Biochemist: The target is a tetratricopeptide repeat protein from Phycisphaerae: MSERIEQLQKLLETDPNDPFCLYGLAQEYGKEDDHEQAVAWYDRTLEADANYCYAYYHKAKSLDELDRTEEARETLERGIERAQAVGDEKALGELAGYLDALT

The starting antibody Fv, numbered sequentially along each chain, is: VH: QVQLQQSGAEVKKPGESLKISCKGSGYSFTGSSIGWVRQMPGKGLEWMGIIFQRAGIIRYSPSFQGQVTISADKSISTAYMQWSSLKASDTAMYYCARLSYRHGPGGYTPTLLAYDIWGQGTMVTVSS VL: DIQMTQSPSTLSASVGDRVTITCRASQSIDDDLAWYQQKPGKAPKLLIYQASNLQSGVPSRFSGSESGTEFTLTISSLQPDDFATYYCQQVYNVKHTFGQGTKLEIK

The predicted pose of the binder on its target:
């Protein structure tokens, strides 16, 4: 358990639905190659903020690492839809590019 | 070898329609995005638009929005650009190019995009 | 839209010179900038991606750098083969705009 994970968990005790903290926690689990936990915390991030466009990107990356490629594709498609809806053209290009490259 | 092969030169009259093609070979065509670039005689490169094939996303430069249509047919590894009514000012060289894609360092950052493979160009001449 | 302003429009230099071409973005684009070389009658060729990374097969005399929204292509010792037009391009968003180009002429 990294010290950073413990710090983020403590911050979540104060604000359990802070999307930045939830996203940060998912990122830390991903860095430790715990992609099952990473996916779970990206899902929590998206429950708190469905327009957190990069959570879709990194959730898909973790799903792909778990050989859950069809779920990764579906996650990217949802992220593309949300990026379009909020006008996030940078995230859109990165999500669309990843979907095209996903084998 | 990785290639983008464009359709041949076109000589057209104002008001005519035109569809030019860009066929990919030597790689997974659907695993890449195809951009289109105009170069008027003696002028610079102008980005016209892009198709993200698997995502089904098409984006145009504001200067070309409503002026051209970008499409693709994945079954024959071919991207297209189409005019419904050509103008003399459409006289130019048209390139297609493949958008290169890879994850950033460490696998946690979004990726680099750059156009690494280019078609040979299609010269379109629209004479009055 | 992100505008890319490239300078100079034309540059004259001698073989062996150090040459610098500048491109400025109208907003932050991180390092999402590419440089291309184009010779007459030919398609553009990718030189640099991610502002500073050399594409495979490009001579090491080419380099790229960034400071804020300003990007620089440098040729450390100009060769006759480097006589061409150079373009920058942002790839930060889905609308991949080019700079206006710099024509490099040998004196």

Structural biologist: All structures and binding changes here are computational predictions, not observations.

Biochemist: The first step combines VH Q53Y and R59Y in CDR-H2 with Y108H in CDR-H3. What do the original residues touch?

Structural biologist: VH Gln53 hydrogen-bonds through its backbone to target Asp100, VH Arg59 forms a salt bridge with target Glu89, and VH Tyr108 meets target Lys31 and His58. Predicted affinity falls. VH Tyr53 keeps the backbone bond, VH Tyr59 hydrogen-bonds to target Glu89, and VH His108 to target Glu65. Losing the arginine's charge may cost something, but VH His103 also loses its contacts, so the cause is uncertain.

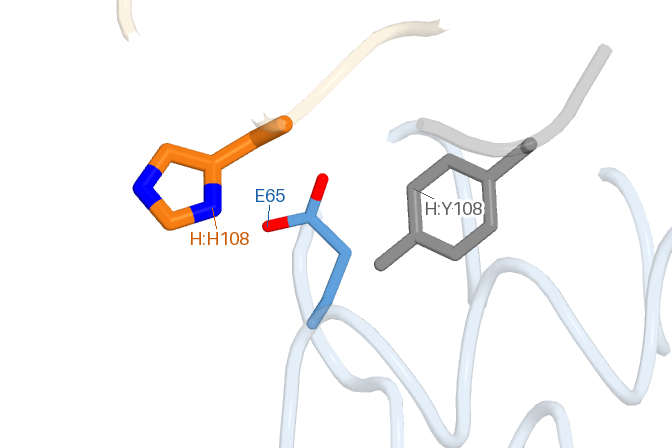
VH Y108H near target Glu65, with the old binder laid onto the new pose; old side chains are gray, new ones orange and target residues blue. In every panel, a dashed line is a polar contact in that particular model; the description keeps to bonds found in a majority of the models.

Biochemist: What about VH G107D with P110S, both in CDR-H3?

Structural biologist: VH Gly107 grazes target Lys61, while VH Pro110 rests against target Tyr54, Tyr57 and Glu94. Predicted binding is essentially unchanged, and the starting design remains the incumbent. Both replacements merely brush the target, suggesting that the proline's packing is dispensable.

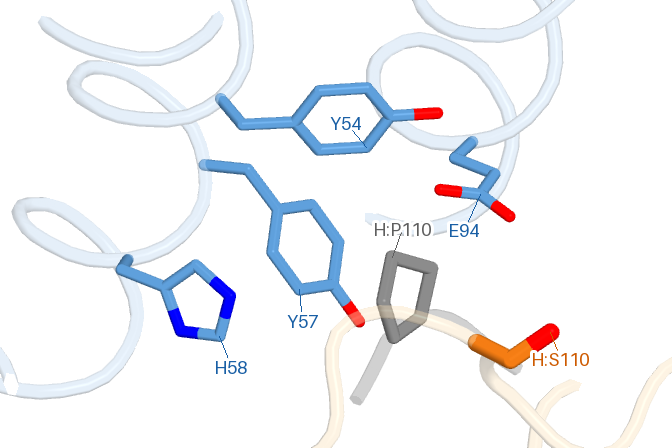
VH P110S with target Tyr54, Tyr57, His58 and Glu94.

Biochemist: And VH F52S, R54H and A55K in CDR-H2?

Structural biologist: VH Phe52 covers target Ala96 and Gly97. VH Arg54 hydrogen-bonds to target Leu99, Asp100 and Leu102, and VH Ala55 touches target Ala96 and Asp100. Predicted affinity falls sharply, and the antibody cannot be placed reliably. The loop's fit against the target's C-terminal helix is probably disrupted, though no single substitution can be blamed.

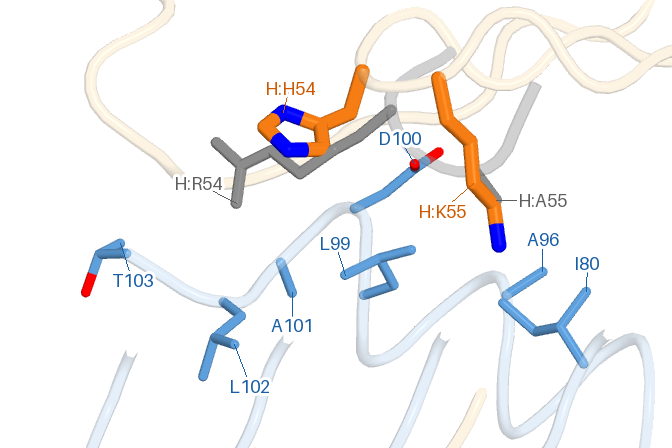
VH R54H and A55K laid onto the earlier pose, near target Ala96, Leu99, Asp100 and Leu102.

Biochemist: VH Y101F removes a hydroxyl in CDR-H3. What does that do?

Structural biologist: VH Tyr101 hydrogen-bonds to target Tyr57 and lies against target Gly97 and Tyr98. Predicted binding is improved, making this the incumbent. VH Phe101 gives up the hydrogen bond but nestles among target Tyr57, Gly97, Tyr98 and Ala101. This largely nonpolar patch seems to prefer a plain ring, which spares the cost of stripping water from a hydroxyl.

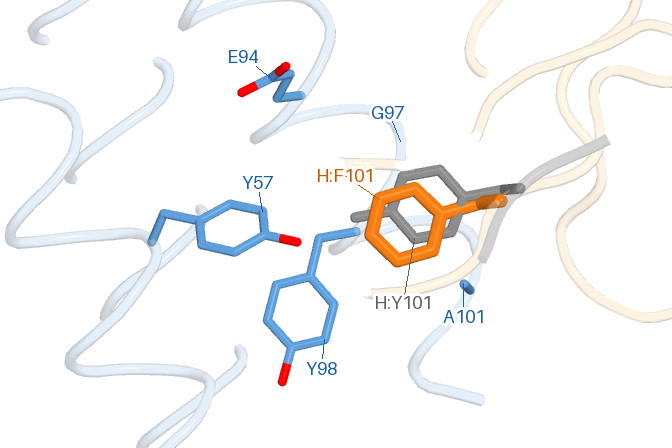
VH Y101F among target Tyr57, Gly97, Tyr98 and Ala101.

Biochemist: And adding a hydroxyl, with VH F52Y?

Structural biologist: VH Phe52 sits over target Ala96 and Gly97. The substitution is predicted to be harmless, without displacing the incumbent. Tyrosine covers the same residues, so the ring probably does the work: such small target side chains let a flat group approach the helix closely.

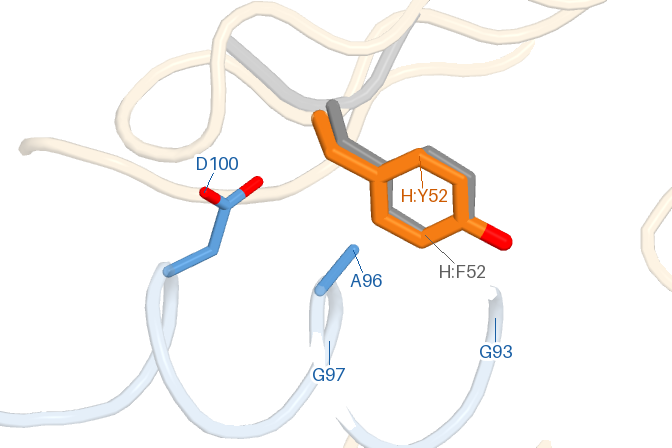
VH F52Y beside target Gly93, Ala96, Gly97 and Asp100.

Biochemist: What happens with VH F52K, H103W and T111K?

Structural biologist: Besides the ring at VH 52, this replaces two CDR-H3 contacts: VH His103 against target Tyr57, Lys61 and Tyr98, and VH Thr111 against target Glu94. Predicted binding is greatly reduced, with no trustworthy pose. Charge on a nonpolar patch or crowding by larger side chains could be responsible.

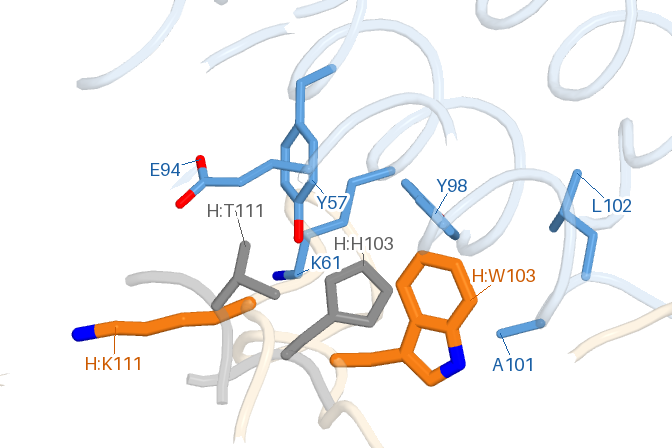
VH H103W and T111K laid onto the earlier pose, near target Tyr57, Lys61, Glu94 and Tyr98.

Biochemist: How does VH R59S fare alone?

Structural biologist: VH Arg59 pairs with target Glu89, and replacing it is predicted to be harmful. Serine makes no lasting contact, and extra CDR-H3 packing does not compensate. The position apparently benefits from a long, positive side chain, which also fits the earlier result with tyrosine.

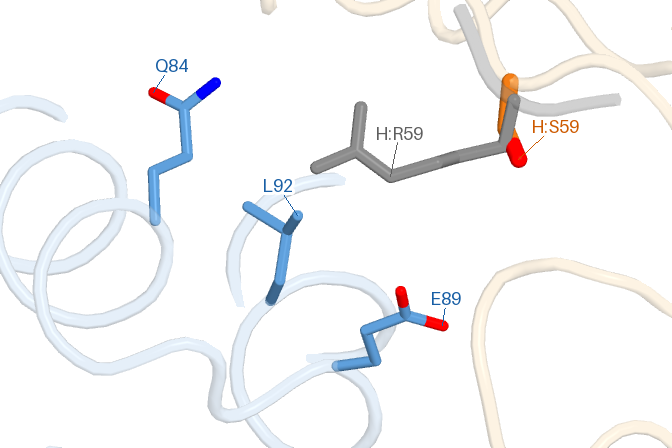
VH R59S near target Gln84, Glu89 and Leu92.

Biochemist: Next comes VH Y108D with VL V94T, in CDR-L3.

Structural biologist: In the incumbent, VH Tyr108 only skims target Gln27 and His58, and VL Val94 leans on target Glu89. Predicted affinity rises, and both substitutions are carried forward. VH Asp108 hydrogen-bonds to target Tyr23, and VL Thr94 to target Glu89. Threonine offers the carboxylate a partner while keeping valine's shape, but either substitution could account for the gain.

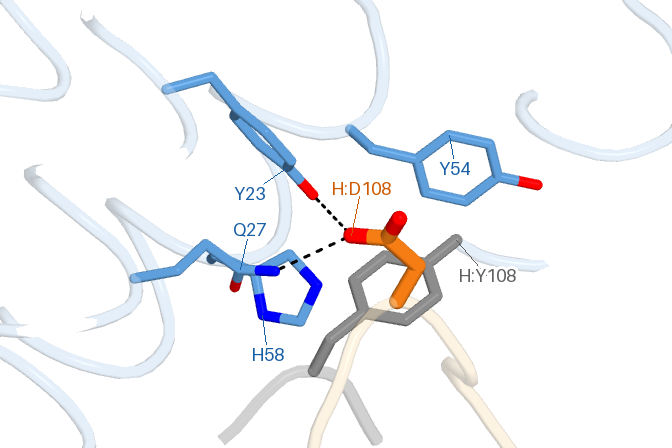
VH Y108D with target Tyr23, Gln27, Tyr54 and His58.

Biochemist: What if VH F52Y and P110S return alongside VL D32Y, in CDR-L1?

Structural biologist: VH Phe52 still covers target Ala96 and Gly97, VH Pro110 meets target Tyr54, Tyr57 and Glu94, and VL Asp32 forms a salt bridge with target Lys90. The trio is predicted to be helpful and becomes the incumbent. VH Tyr52 extends to target Gly93, while VH Ser110 makes little contact. VL Tyr32 lies against target Lys90 and Glu94 and hydrogen-bonds to both, as a neutral hydroxyl can with either charge. It is a plausible source of the gain, since the other two appear in earlier neutral steps, but it is never tested alone.

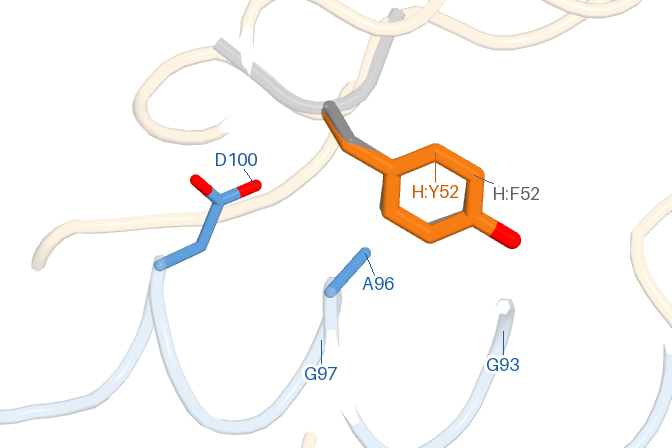
VH F52Y against target Gly93, Ala96, Gly97 and Asp100.

Biochemist: And VH G107S?

Structural biologist: VH Gly107 lightly touches target Gln27 and His58. Predicted binding is about the same, so the incumbent stays. Serine only grazes target His58, as might be expected at the interface's edge.

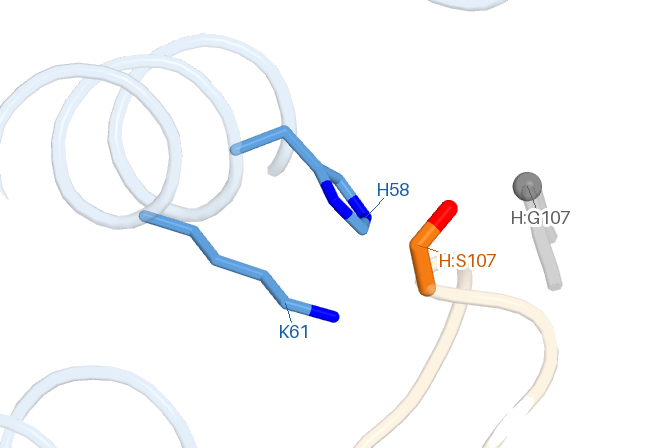
VH G107S near target His58 and Lys61, with the old binder laid onto the new pose.

Biochemist: How about VH I57V in CDR-H2, with R102Y and P105R in CDR-H3?

Structural biologist: VH Ile57 rests on target Leu92; the other two have no persistent contact. Predicted binding is reduced. Valine still reaches target Leu92, and the other replacements remain unengaged. Some packing by VH Tyr52 and VL Tyr32 disappears, perhaps through altered loop shape, but the direct contacts do not explain the result.

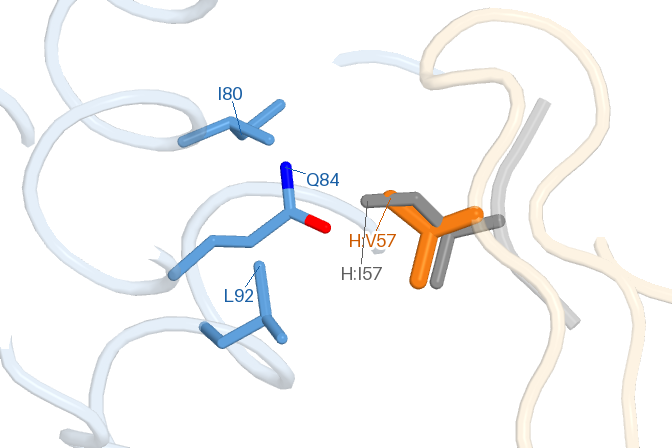
VH I57V near target Ile80, Gln84 and Leu92.

Biochemist: What does VH T111G do?

Structural biologist: VH Thr111 presses against target Glu94 and hydrogen-bonds to it through both side chain and backbone. Predicted affinity falls. Glycine keeps only the backbone bond, and a new bond from VH Ser110 to that glutamate does not make up the difference. Threonine's hydroxyl and packing likely matter, and glycine may also loosen the loop.

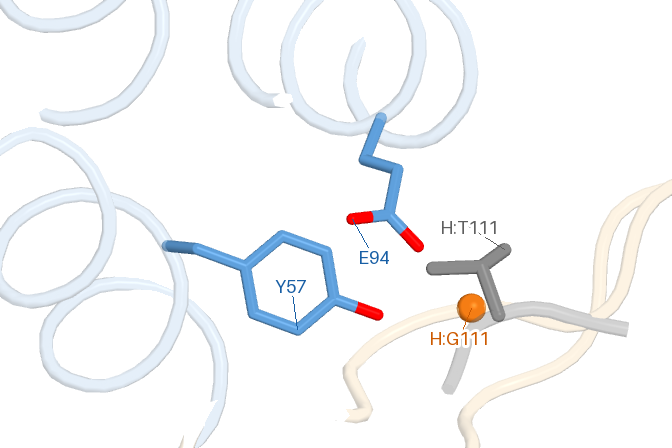
VH T111G with target Tyr57 and Glu94.

Biochemist: And VH G31M, in CDR-H1, with VH Y52H?

Structural biologist: VH Gly31 brushes target Asp100 and Ala101, while VH Tyr52 spans target Gly93, Ala96 and Gly97. The pair is predicted to be very harmful. Methionine adds no real contact, and histidine retains only target Ala96. A smaller, more polar ring probably covers this surface poorly, though methionine may share the blame.

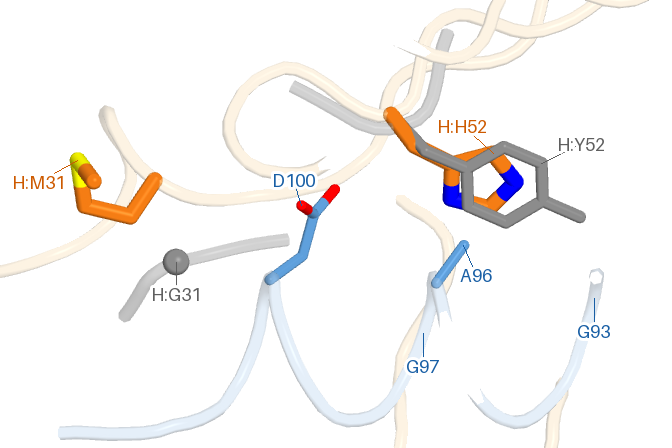
VH Y52H and G31M, with target Gly93, Ala96, Gly97 and Asp100.

Biochemist: What about VH S33N in CDR-H1 with VL Y92H in CDR-L3?

Structural biologist: VH Ser33 hydrogen-bonds to target Asp100, and VL Tyr92 lies along target Lys90. Predicted affinity falls steeply, leaving no dependable pose. Asparagine may be too large for the serine's place, or histidine a poorer partner for the lysine.

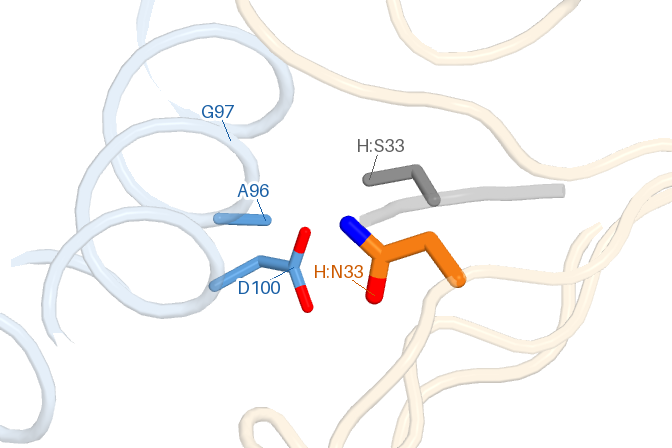
VH S33N near target Ala96, Gly97 and Asp100.

Biochemist: Then VH R54L, F101T and G107L?

Structural biologist: VH Arg54 hydrogen-bonds to the backbone of target Leu99, Asp100 and Leu102, VH Phe101 fills the patch beside target Tyr57, and VH Gly107 is peripheral. Predicted binding is much reduced. VH Leu54 keeps its packing and its own backbone bond, but cannot donate arginine's side-chain bonds at the helix end. VH Thr101 bonds to the backbone of target Gly97 but loses target Tyr57 and Ala101. Together these losses seem to outweigh the contact VH Leu107 gains with target Lys31.

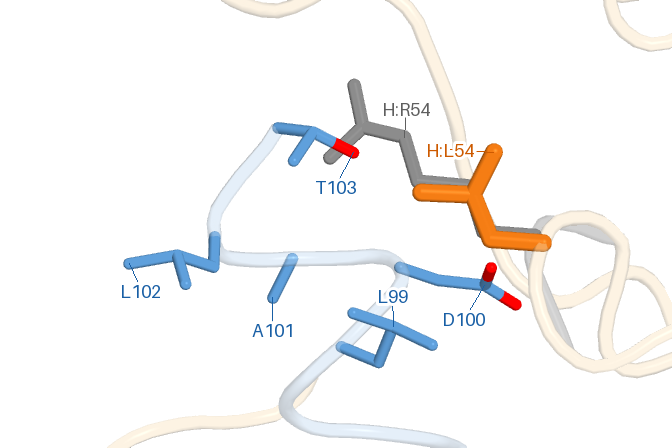
VH R54L beside target Leu99, Asp100, Ala101 and Leu102.

Biochemist: Does VL D30E, in CDR-L1, change anything?

Structural biologist: VL Asp30 hardly reaches target Lys90. Predicted binding is effectively unchanged, and the incumbent stands. Glutamate keeps the charge, and its extra length brings no firmer contact.

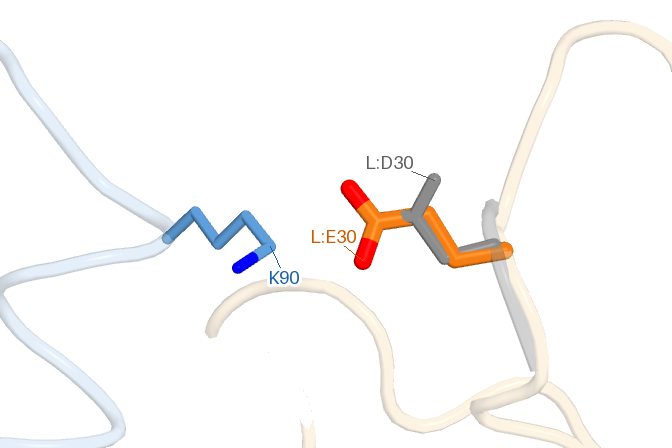
VL D30E near target Lys90.

Biochemist: And VH R59S and S110V with VL N93L, in CDR-L3?

Structural biologist: VH Arg59 and VL Asn93 both contact target Glu89, while VH Ser110 skims target Glu94. There is a large fall in predicted affinity. VH Val110 engages target Tyr57, and VL Leu93 lies against target Glu89 and Lys90, but the salt bridge is gone. That loss probably contributes, given the result for VH R59S alone; leucine beside charged groups may add to it.

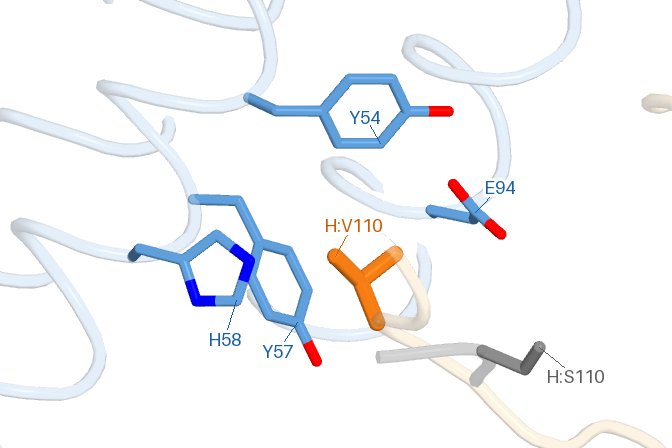
VH S110V with target Tyr54, Tyr57, His58 and Glu94.

Biochemist: What about VH S33H?

Structural biologist: VH Ser33 supplies a hydrogen bond to target Asp100. This substitution alone is predicted to be severely harmful, and no credible pose emerges. Together with the asparagine variant, it suggests that there is room only for a small side chain.

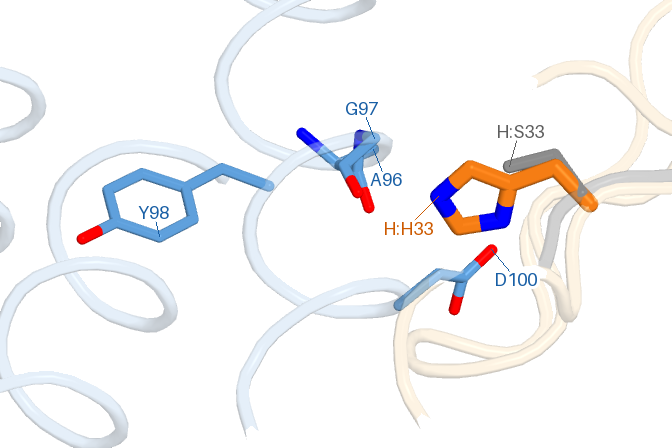
VH S33H laid onto the earlier pose, near target Ala96, Gly97, Tyr98 and Asp100.

Biochemist: Which design is best overall?

Structural biologist: The incumbent carrying VH F52Y, Y101F, Y108D and P110S with VL D32Y and V94T. Its predicted binding is greatly improved over the start, and its interface is modelled with confidence. Its sequence is: VH: QVQLQQSGAEVKKPGESLKISCKGSGYSFTGSSIGWVRQMPGKGLEWMGIIYQRAGIIRYSPSFQGQVTISADKSISTAYMQWSSLKASDTAMYYCARLSFRHGPGGDTSTLLAYDIWGQGTMVTVSS VL: DIQMTQSPSTLSASVGDRVTITCRASQSIDDYLAWYQQKPGKAPKLLIYQASNLQSGVPSRFSGSESGTEFTLTISSLQPDDFATYYCQQVYNTKHTFGQGTKLEIK

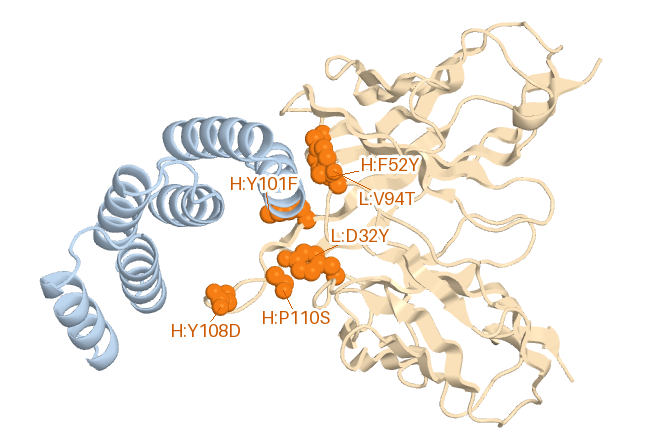
The final complex, with the target pale blue, the binder pale orange and side chains that differ from the start as orange spheres.

Biochemist: So what does this target want from a binder?

Structural biologist: The predictions favor close coverage of its C-terminal helix, from Glu89 to Ala101. The nonpolar surface suits aromatic rings: phenylalanine or tyrosine at VH 52 over target Ala96 and Gly97, and phenylalanine at VH 101 beside target Tyr57 and Tyr98.

Around those rings, they favor matched polar partners: small VH Ser33 for target Asp100, VH Arg59 for target Glu89, and VH Thr111 for target Glu94. Evidence from combined substitutions also supports VH Arg54 at the helix end, VL Thr94 beside target Glu89, and VL Tyr32 across target Lys90 and Glu94.

Modest changes at VH 107 and VL 30 make little predicted difference. The things to avoid are bulk at VH 33, loss of the charge at VH 59, removal of the side chain at VH 111 and, less certainly, small or strongly polar replacements for the two central rings.